Student: A tyrosine on a helix sits at the heart of this site on endoribonuclease L-PSP from Dikarya, and the binder is an antibody Fv.

The target sequence is: MARPSYHVYPGYAAGLSEGFNYSQSVRVGDRIEASGQGGWDRETGKIPEDALEEINQAFSNLDVALKDAGGNGLSQVYRLNLYITDMATLLEPAGEAMRKWFPNHRPLLTAVGVASLALPGMRVEIEAVALDLEGDKANEG

The starting design is: VH: QVQLVQSGAEVKKPGASVKVSCKAFGYTFTDRDMHWVRQAPGQGLEWVGWINVKKGTARYAQKFQGRVTMTRDTSISTAYMELSRLRSDDTAVYYCARTSKSTILGGLDYWGQGTMVTVSS VL: DIQMTQSPSSVSASVGDRVTIACQASQSIYSFLNWYQQRPGKAPQLLIYKASTLQSGVPSRFSGSGSGTDFTLTINSLQPEDFATYYCQQSLMLPSTFGGGTKLEIK

Backbone model:
Amino acid sequence: MARPSYHVYPGYAAGLSEGFNYSQSVRVGDRIEASGQGGWDRETGKIPEDALEEINQAFSNLDVALKDAGGNGLSQVYRLNLYITDMATLLEPAGEAMRKWFPNHRPLLTAVGVASLALPGMRVEIEAVALDLEGDKANEG
Amino acid sequence: QVQLVQSGAEVKKPGASVKVSCKAFGYTFTDRDMHWVRQAPGQGLEWVGWINVKKGTARYAQKFQGRVTMTRDTSISTAYMELSRLRSDDTAVYYCARTSKSTILGGLDYWGQGTMVTVSS
Amino acid sequence: DIQMTQSPSSVSASVGDRVTIACQASQSIYSFLNWYQQRPGKAPQLLIYKASTLQSGVPSRFSGSGSGTDFTLTINSLQPEDFATYYCQQSLMLPSTFGGGTKLEIK
Repeated sequence: MARPSYHVYPGYAAGLSEGFNYSQSVRVGDRIEASGQGGWDRETGKIPEDALEEINQAFSNLDVALKDAGGNGLSQVYRLNLYITDMATLLEPAGEAMRKWFPNHRPLLTAVGVASLALPGMRVEIEAVALDLEGDKANEG
Repeated sequence: QVQLVQSGAEVKKPGASVKVSCKAFGYTFTDRDMHWVRQAPGQGLEWVGWINVKKGTARYAQKFQGRVTMTRDTSISTAYMELSRLRSDDTAVYYCARTSKSTILGGLDYWGQGTMVTVSS
Repeated sequence: DIQMTQSPSSVSASVGDRVTIACQASQSIYSFLNWYQQRPGKAPQLLIYKASTLQSGVPSRFSGSGSGTDFTLTINSLQPEDFATYYCQQSLMLPSTFGGGTKLEIK
């Protein structure tokens, strides 16, 4: 069984990882998993006021977290869990974001309404699981 | 042996500008971000802004937006804060202070000695 | 913006006393709370980060506690050099706001 390797991409999220004693992503053999990513600016931690901008920033951060673990980002995701604070206002913008960020495949999606998220102003958090077979070919090489 | 050394005291008239420098010693300058904090006489600490030293991106407190510019010169390990259109209530000691890690979530572990800026009409 | 409220604004105490200083955030900052000491005429110095972790070189008579919105700095057995002003600061989000300060004076 491959040993897990844990990764933390730089910036604001690295401070969260240190402060809460966790990692942003993990690689186990071919599989890469990302901790929930919010819509924080990677340098400042600012959450966008616009909900669609927040959702897009969360997907952008997720892409970075997966690449930091040696993958190719969102193109390799097969499962998503979306945690959102207001289903009535956020579901349609989430659908727009799914079309934008997954143009070439349709990963599994679970969307769940939650009472609150960890940082002030957060309305969305996304965790993902990806499979990276290209990394295995490179490591075999 | 980390040290932040700031430029000397300044006396300015209302409407002028001031540029305060903060030279870093004893660490890799681009590995830590810089905050600027001021303190009016007899008053508490007030956050002015922050600069990402590696990238040069800066953010400012709302009350200073449009009047403050934070920059750095990585070749001489020096951060700068320029405050324009000075008013008498800008009279304060201005401090630079670095983050304890390459994240803004850390404490401010080393501070400059402060630069007194006096604005008098 | 996250508001930080410190109390009391000043306290008089004697050498050897135990003093507590409170800091309250307007919303949860978890443990992203720092404490600073400022002696007259000097720059602030970091005492405690992450609510309860002592900065290197800080005497063990200083301690911090709390999480969420309510935080406490405690000084056990005050020494003459501890008479200073103390500030809390949240570092969860920009703007990185400070409390109003607590001046600790000799009785």

How do they meet?

Tutor: Every structure and binding outcome here is computed, not measured. H: and L: mark the antibody's heavy and light chains, each numbered sequentially, and target residues have no prefix. That tyrosine, Y12, touches H:I104 and H:L105 and hydrogen-bonds to the backbone of L:L92. Light-chain aromatics cover F20, while H:K101 and H:K55 form salt bridges with E18 and E43, respectively. Each design is compared with its parent, the best so far.

Student: H:L105 rests against Y12, G15 and L16, and L:F32 against G19 and F20. How does predicted affinity change with H:L105K/L:F32Y?

Tutor: It falls sharply, and the parent stays. No reliable pose emerges. Burying a charge in leucine's nonpolar patch is a likely cause, though the added hydroxyl may also crowd the helix.

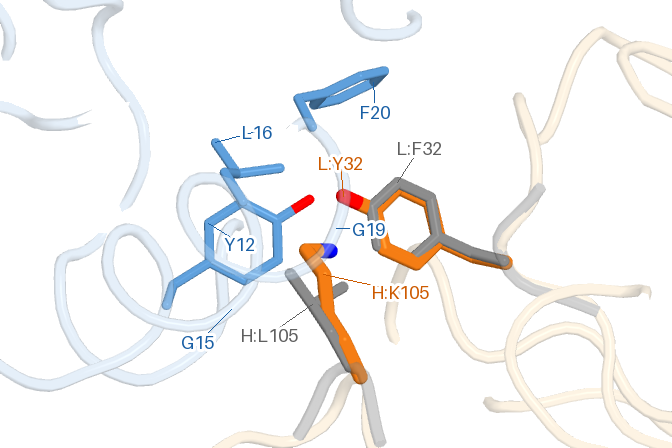
H:L105K/L:F32Y laid onto the parent's pose, with old side chains gray, new ones orange, and target Y12, G15, L16, G19 and F20 blue. These views use one predicted model apiece and draw its polar contacts as dashes; some don't hold up in repeat predictions, and the text doesn't count them.

Student: H:R59 touches T44, H:T99 has no steady contact, and L:K50 grazes E18. Tell me what H:R59P/H:T99L/L:K50R does to affinity.

Tutor: It raises predicted affinity, making this the parent. H:P59 still touches T44, H:L99 stays off the target, and L:R50 lies against E18 in a salt bridge. Arginine's reach and broad charged tip plausibly help, but no mutation is tested alone.

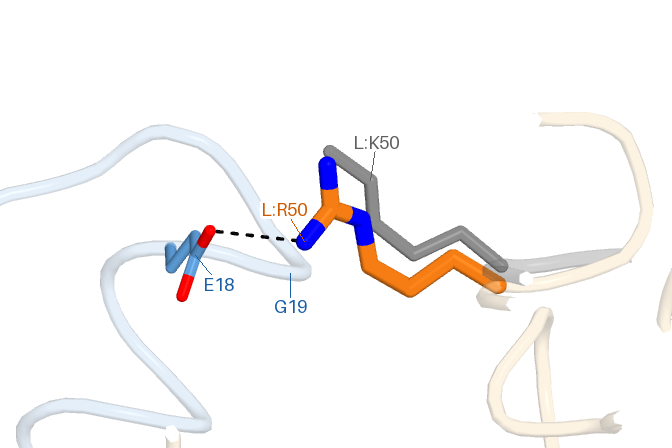
L:K50R beside target E18 and G19.

Student: Would H:S102Y/L:Q27K/L:R50G/L:L94N be worth keeping? H:S102 has no steady contact, L:Q27 touches P120, L:R50 pairs with E18, and L:L94 touches T44.

Tutor: No, predicted binding declines. H:Y102 reaches E18 and L:K27 keeps P120, but L:G50 loses the salt bridge and L:N94 only brushes T44. Those losses probably outweigh the new contact.

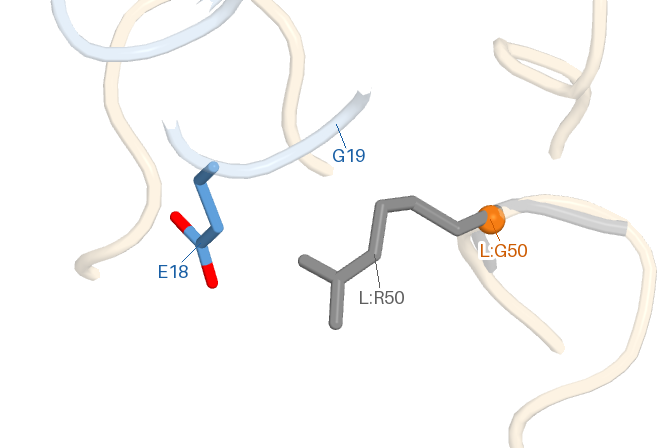
L:R50G beside target E18 and G19.

Student: In the parent, H:T103 touches G11 and Y12, while L:Y30 lies on F20 and A118 and hydrogen-bonds to the A118 backbone. L:F32 covers G19 and F20, and L:L94 meets T44. Describe the effect of H:T103V/L:Y30R/L:F32Y/L:L94N.

Tutor: Predicted affinity falls steeply, with no trustworthy pose to inspect. Changing both aromatics around F20 may be responsible, though the other mutations could contribute.

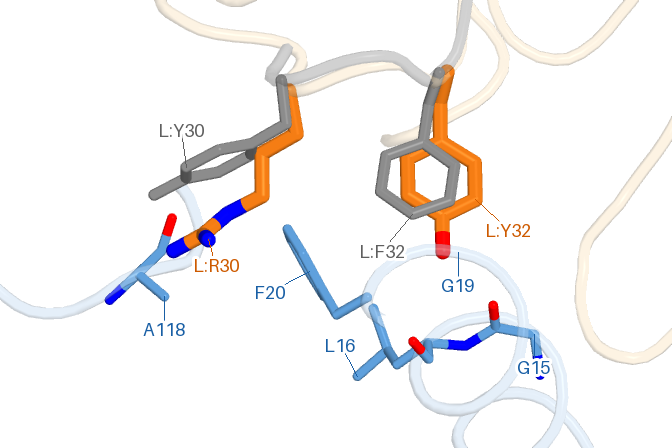
L:Y30R/L:F32Y laid onto the parent's pose, near target G15, L16, G19, F20 and A118.

Student: What does L:Q27W/L:Y30E do to affinity, given that the glutamine touches P120 and the tyrosine F20 and A118?

Tutor: It lowers it in the prediction. L:W27 keeps P120, which L:I2 now touches too. L:E30 still meets F20 but loses A118, hydrogen bond included. Glutamate seems a poor substitute for a ring on this nonpolar surface.

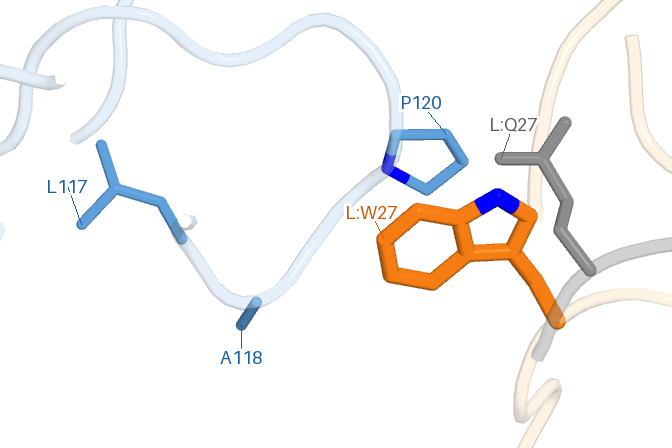
L:Q27W beside target L117, A118 and P120.

Student: H:V53I/H:S102P/H:G107A/H:L108M changes only residues without steady target contact. Is it worth adopting?

Tutor: Yes, predicted binding improves, and this becomes the parent. H:P102 skims G11 and the other new residues stay off the target, but neighbouring H:T103 gains a hydrogen bond to the G11 backbone. Proline and alanine restrict backbone motion, so they may settle the CDR-H3 loop into a useful shape.

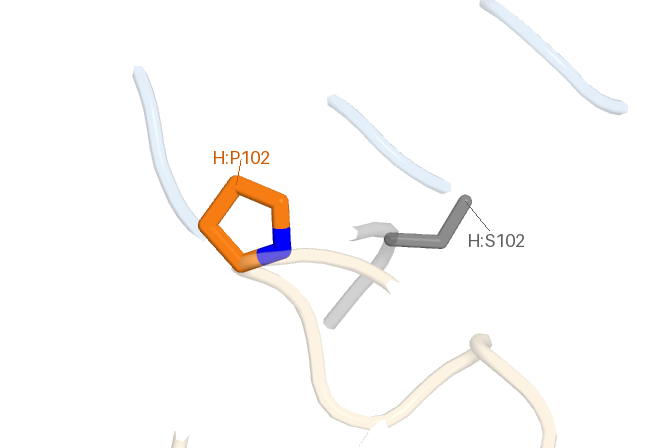
H:S102P, with the old binder laid onto the new pose.

Student: Besides that bond, H:T103 now touches G15, and H:I104 leans on Y12. How does predicted affinity respond to H:T103V/H:I104V?

Tutor: It falls. H:V103 touches A14, G15 and E18, and H:V104 touches G11 and Y12. Valine resembles threonine in shape but lacks its hydroxyl, so the lost bond to G11 is the likely cost.

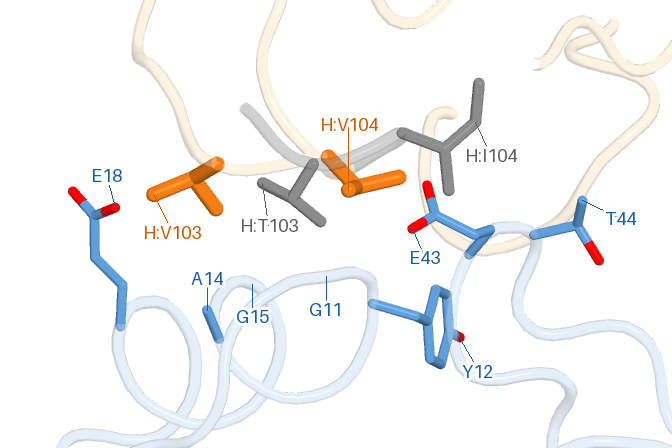
H:T103V/H:I104V among target G11, Y12, A14, G15, E18, E43 and T44.

Student: Tell me what H:I104T/H:G106S does. The isoleucine contacts Y12, while the glycine has no steady contact.

Tutor: It raises predicted affinity, and both mutations carry forward. H:T104 only brushes Y12, E43 and T44, and H:S106 makes no lasting contact, so the contacts don't explain the gain.

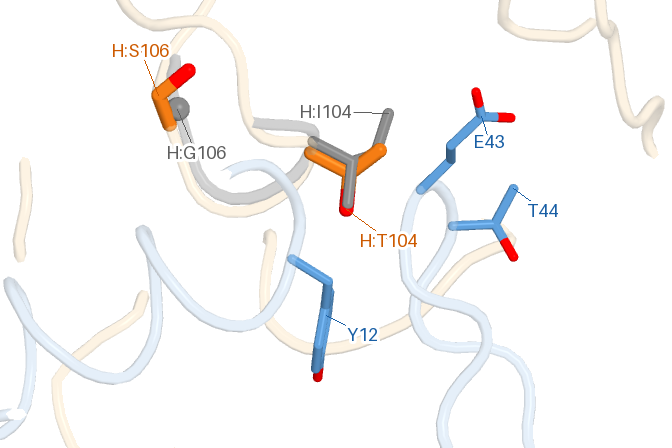
H:I104T/H:G106S near target Y12, E43 and T44.

Student: H:K55 pairs with E43, H:P102 skims G11, L:R50 pairs with E18, and L:M93 rests on P120. Would H:K55R/H:P102Q/L:R50H/L:M93K be worth keeping?

Tutor: No, predicted binding declines greatly. The mutated positions keep their contacts with E43, G11 and P120, but L:H50 trades E18 for packing and a backbone hydrogen bond at G19, and L:L92 loses L119. That trade probably hurts, as might removing the proline.

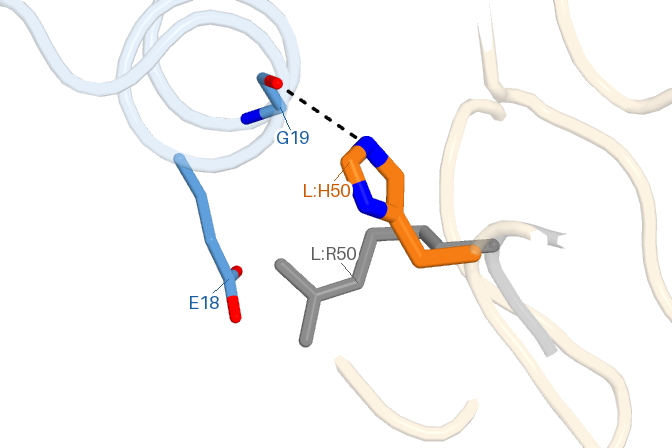
L:R50H beside target E18 and G19.

Student: Describe the change with H:P102Y/L:R50Y/L:M93D, where the parent's residues meet G11, E18 and P120, respectively.

Tutor: Predicted affinity drops sharply. H:Y102 touches P10, and L:Y50 shifts to G19 as histidine does. L:D93 keeps P120 and forms a salt bridge with K46, which also bonds to the L:L94 backbone. However, L:Q27 loses P120 and L:L92 loses L119. The new polar contacts apparently cannot replace that packing and the E18 pairing.

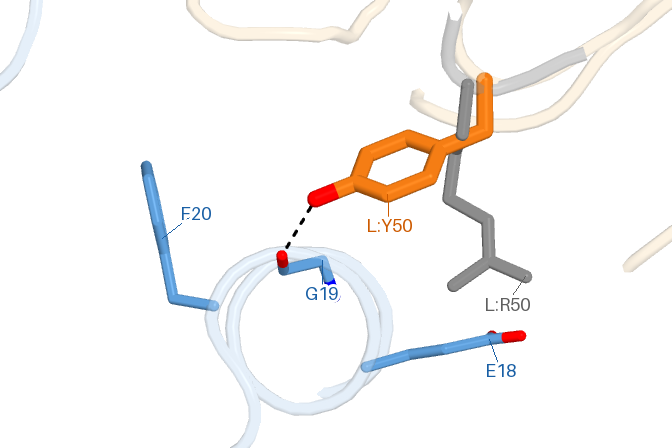
L:R50Y beside target E18, G19 and F20.

Student: H:N52 hydrogen-bonds to E43, H:K55 pairs with it, and L:M93 touches P120. What does H:N52F/H:K55E/L:M93F do to affinity?

Tutor: It lowers predicted affinity severely and leaves the pose uncertain. Removing a hydrogen-bond donor and placing a negative charge beside E43 probably makes that pocket inhospitable.

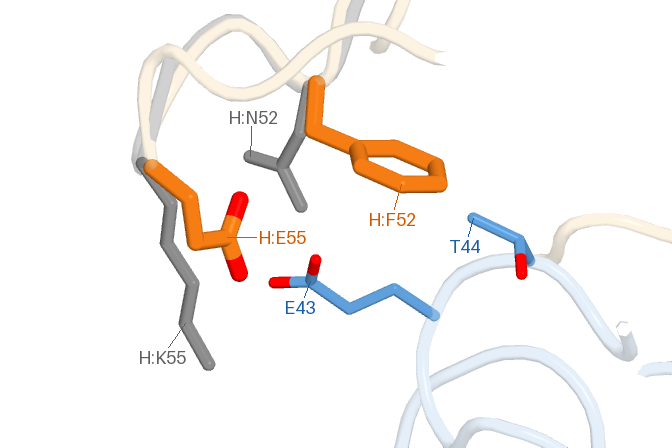
H:N52F/H:K55E laid onto the parent's pose, near target E43 and T44.

Student: Is H:P102L/L:L92Y worth adopting? The proline grazes G11, and L:L92 sits against L119 and P120 while its backbone bonds to Y12.

Tutor: No, predicted binding is far weaker, and the antibody cannot be placed reliably. Tyrosine may be too bulky for the leucine's space, and losing proline may loosen CDR-H3.

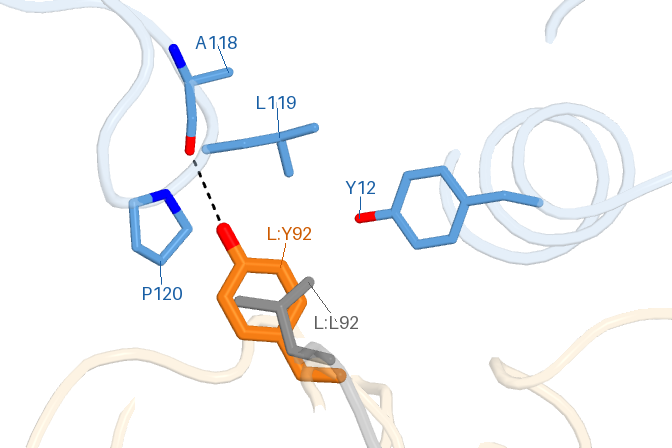
L:L92Y among target Y12, A118, L119 and P120.

Student: How does predicted affinity change with H:K55S/L:Y30M/L:L94S? The lysine pairs with E43, the tyrosine holds F20 and A118, and the leucine touches T44.

Tutor: It falls a long way. H:S55 offers E43 only a hydrogen bond, L:M30 touches F20, A118 and L119 without the backbone bond, and L:S94 scarcely reaches T44. H:T103 gains A14 and L:R50 gains G19, but the G11 bond disappears. Extra packing seems not to repay the lost polar interactions.

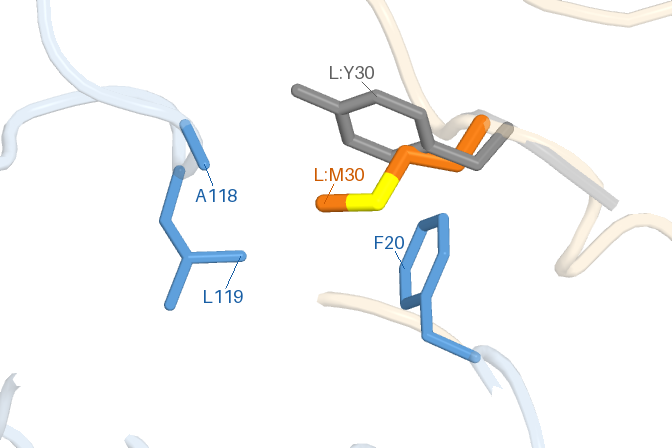
L:Y30M beside target F20, A118 and L119.

Student: Tell me what H:K55N/H:P102L/L:Q27L/L:L94H does, where the old residues meet E43, G11, P120 and T44, respectively.

Tutor: It lowers predicted affinity greatly. L:L27 and L:H94 keep their partners, but H:N55 replaces the salt bridge with a hydrogen bond and H:L102 leaves G11. H:T57 loses its bond to E43, H:T103 its bond to G11, and L:R50 its packing against E18. The disturbance appears to spread beyond the mutated positions.

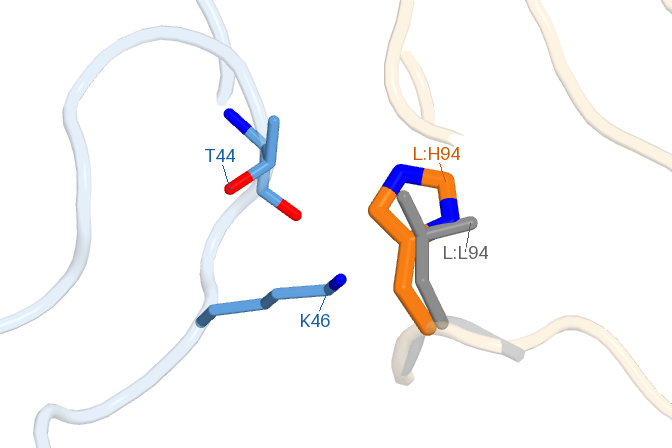
L:L94H beside target T44 and K46.

Student: Which design comes out best overall?

Tutor: The one combining H:R59P/H:T99L/L:K50R, H:V53I/H:S102P/H:G107A/H:L108M and H:I104T/H:G106S. It is predicted to bind far better than the start, with a confidently modelled interface.

Its sequence is: VH: QVQLVQSGAEVKKPGASVKVSCKAFGYTFTDRDMHWVRQAPGQGLEWVGWINIKKGTAPYAQKFQGRVTMTRDTSISTAYMELSRLRSDDTAVYYCARLSKPTTLSAMDYWGQGTMVTVSS VL: DIQMTQSPSSVSASVGDRVTIACQASQSIYSFLNWYQQRPGKAPQLLIYRASTLQSGVPSRFSGSGSGTDFTLTINSLQPEDFATYYCQQSLMLPSTFGGGTKLEIK

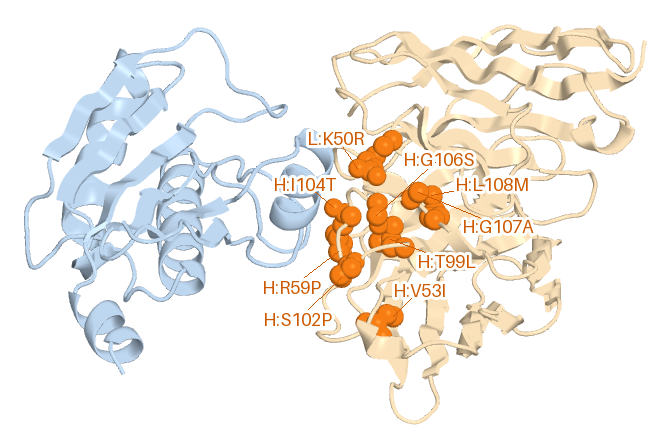
The whole final complex, with the target pale blue, the binder pale orange, and side chains that differ from the start as orange spheres.

Student: What does this target want from a binder?

Tutor: The predictions favor positive partners for its glutamates: L:R50 and H:K101 at E18, and H:K55 at E43, supported by hydrogen bonds from H:N52 and H:T57. They favor aromatics around F20, with L:F32 alongside L:Y30, which also bonds to A118. Nonpolar side chains supply much of the rest: H:L105 at Y12 and L16, L:L92 and L:M93 around P120, and H:W50, H:P59 and L:L94 at T44. In CDR-H3, they favor H:P102 beside a hydroxyl at H:103 for G11, with small polar residues at H:104 and H:106.

Because the mutations come in groups, individual roles remain inferences. Still, the predictions argue against putting charge into the nonpolar patches, placing an acid near E43, enlarging L:F32 or L:L92, and giving up established salt bridges or backbone hydrogen bonds for new contacts elsewhere.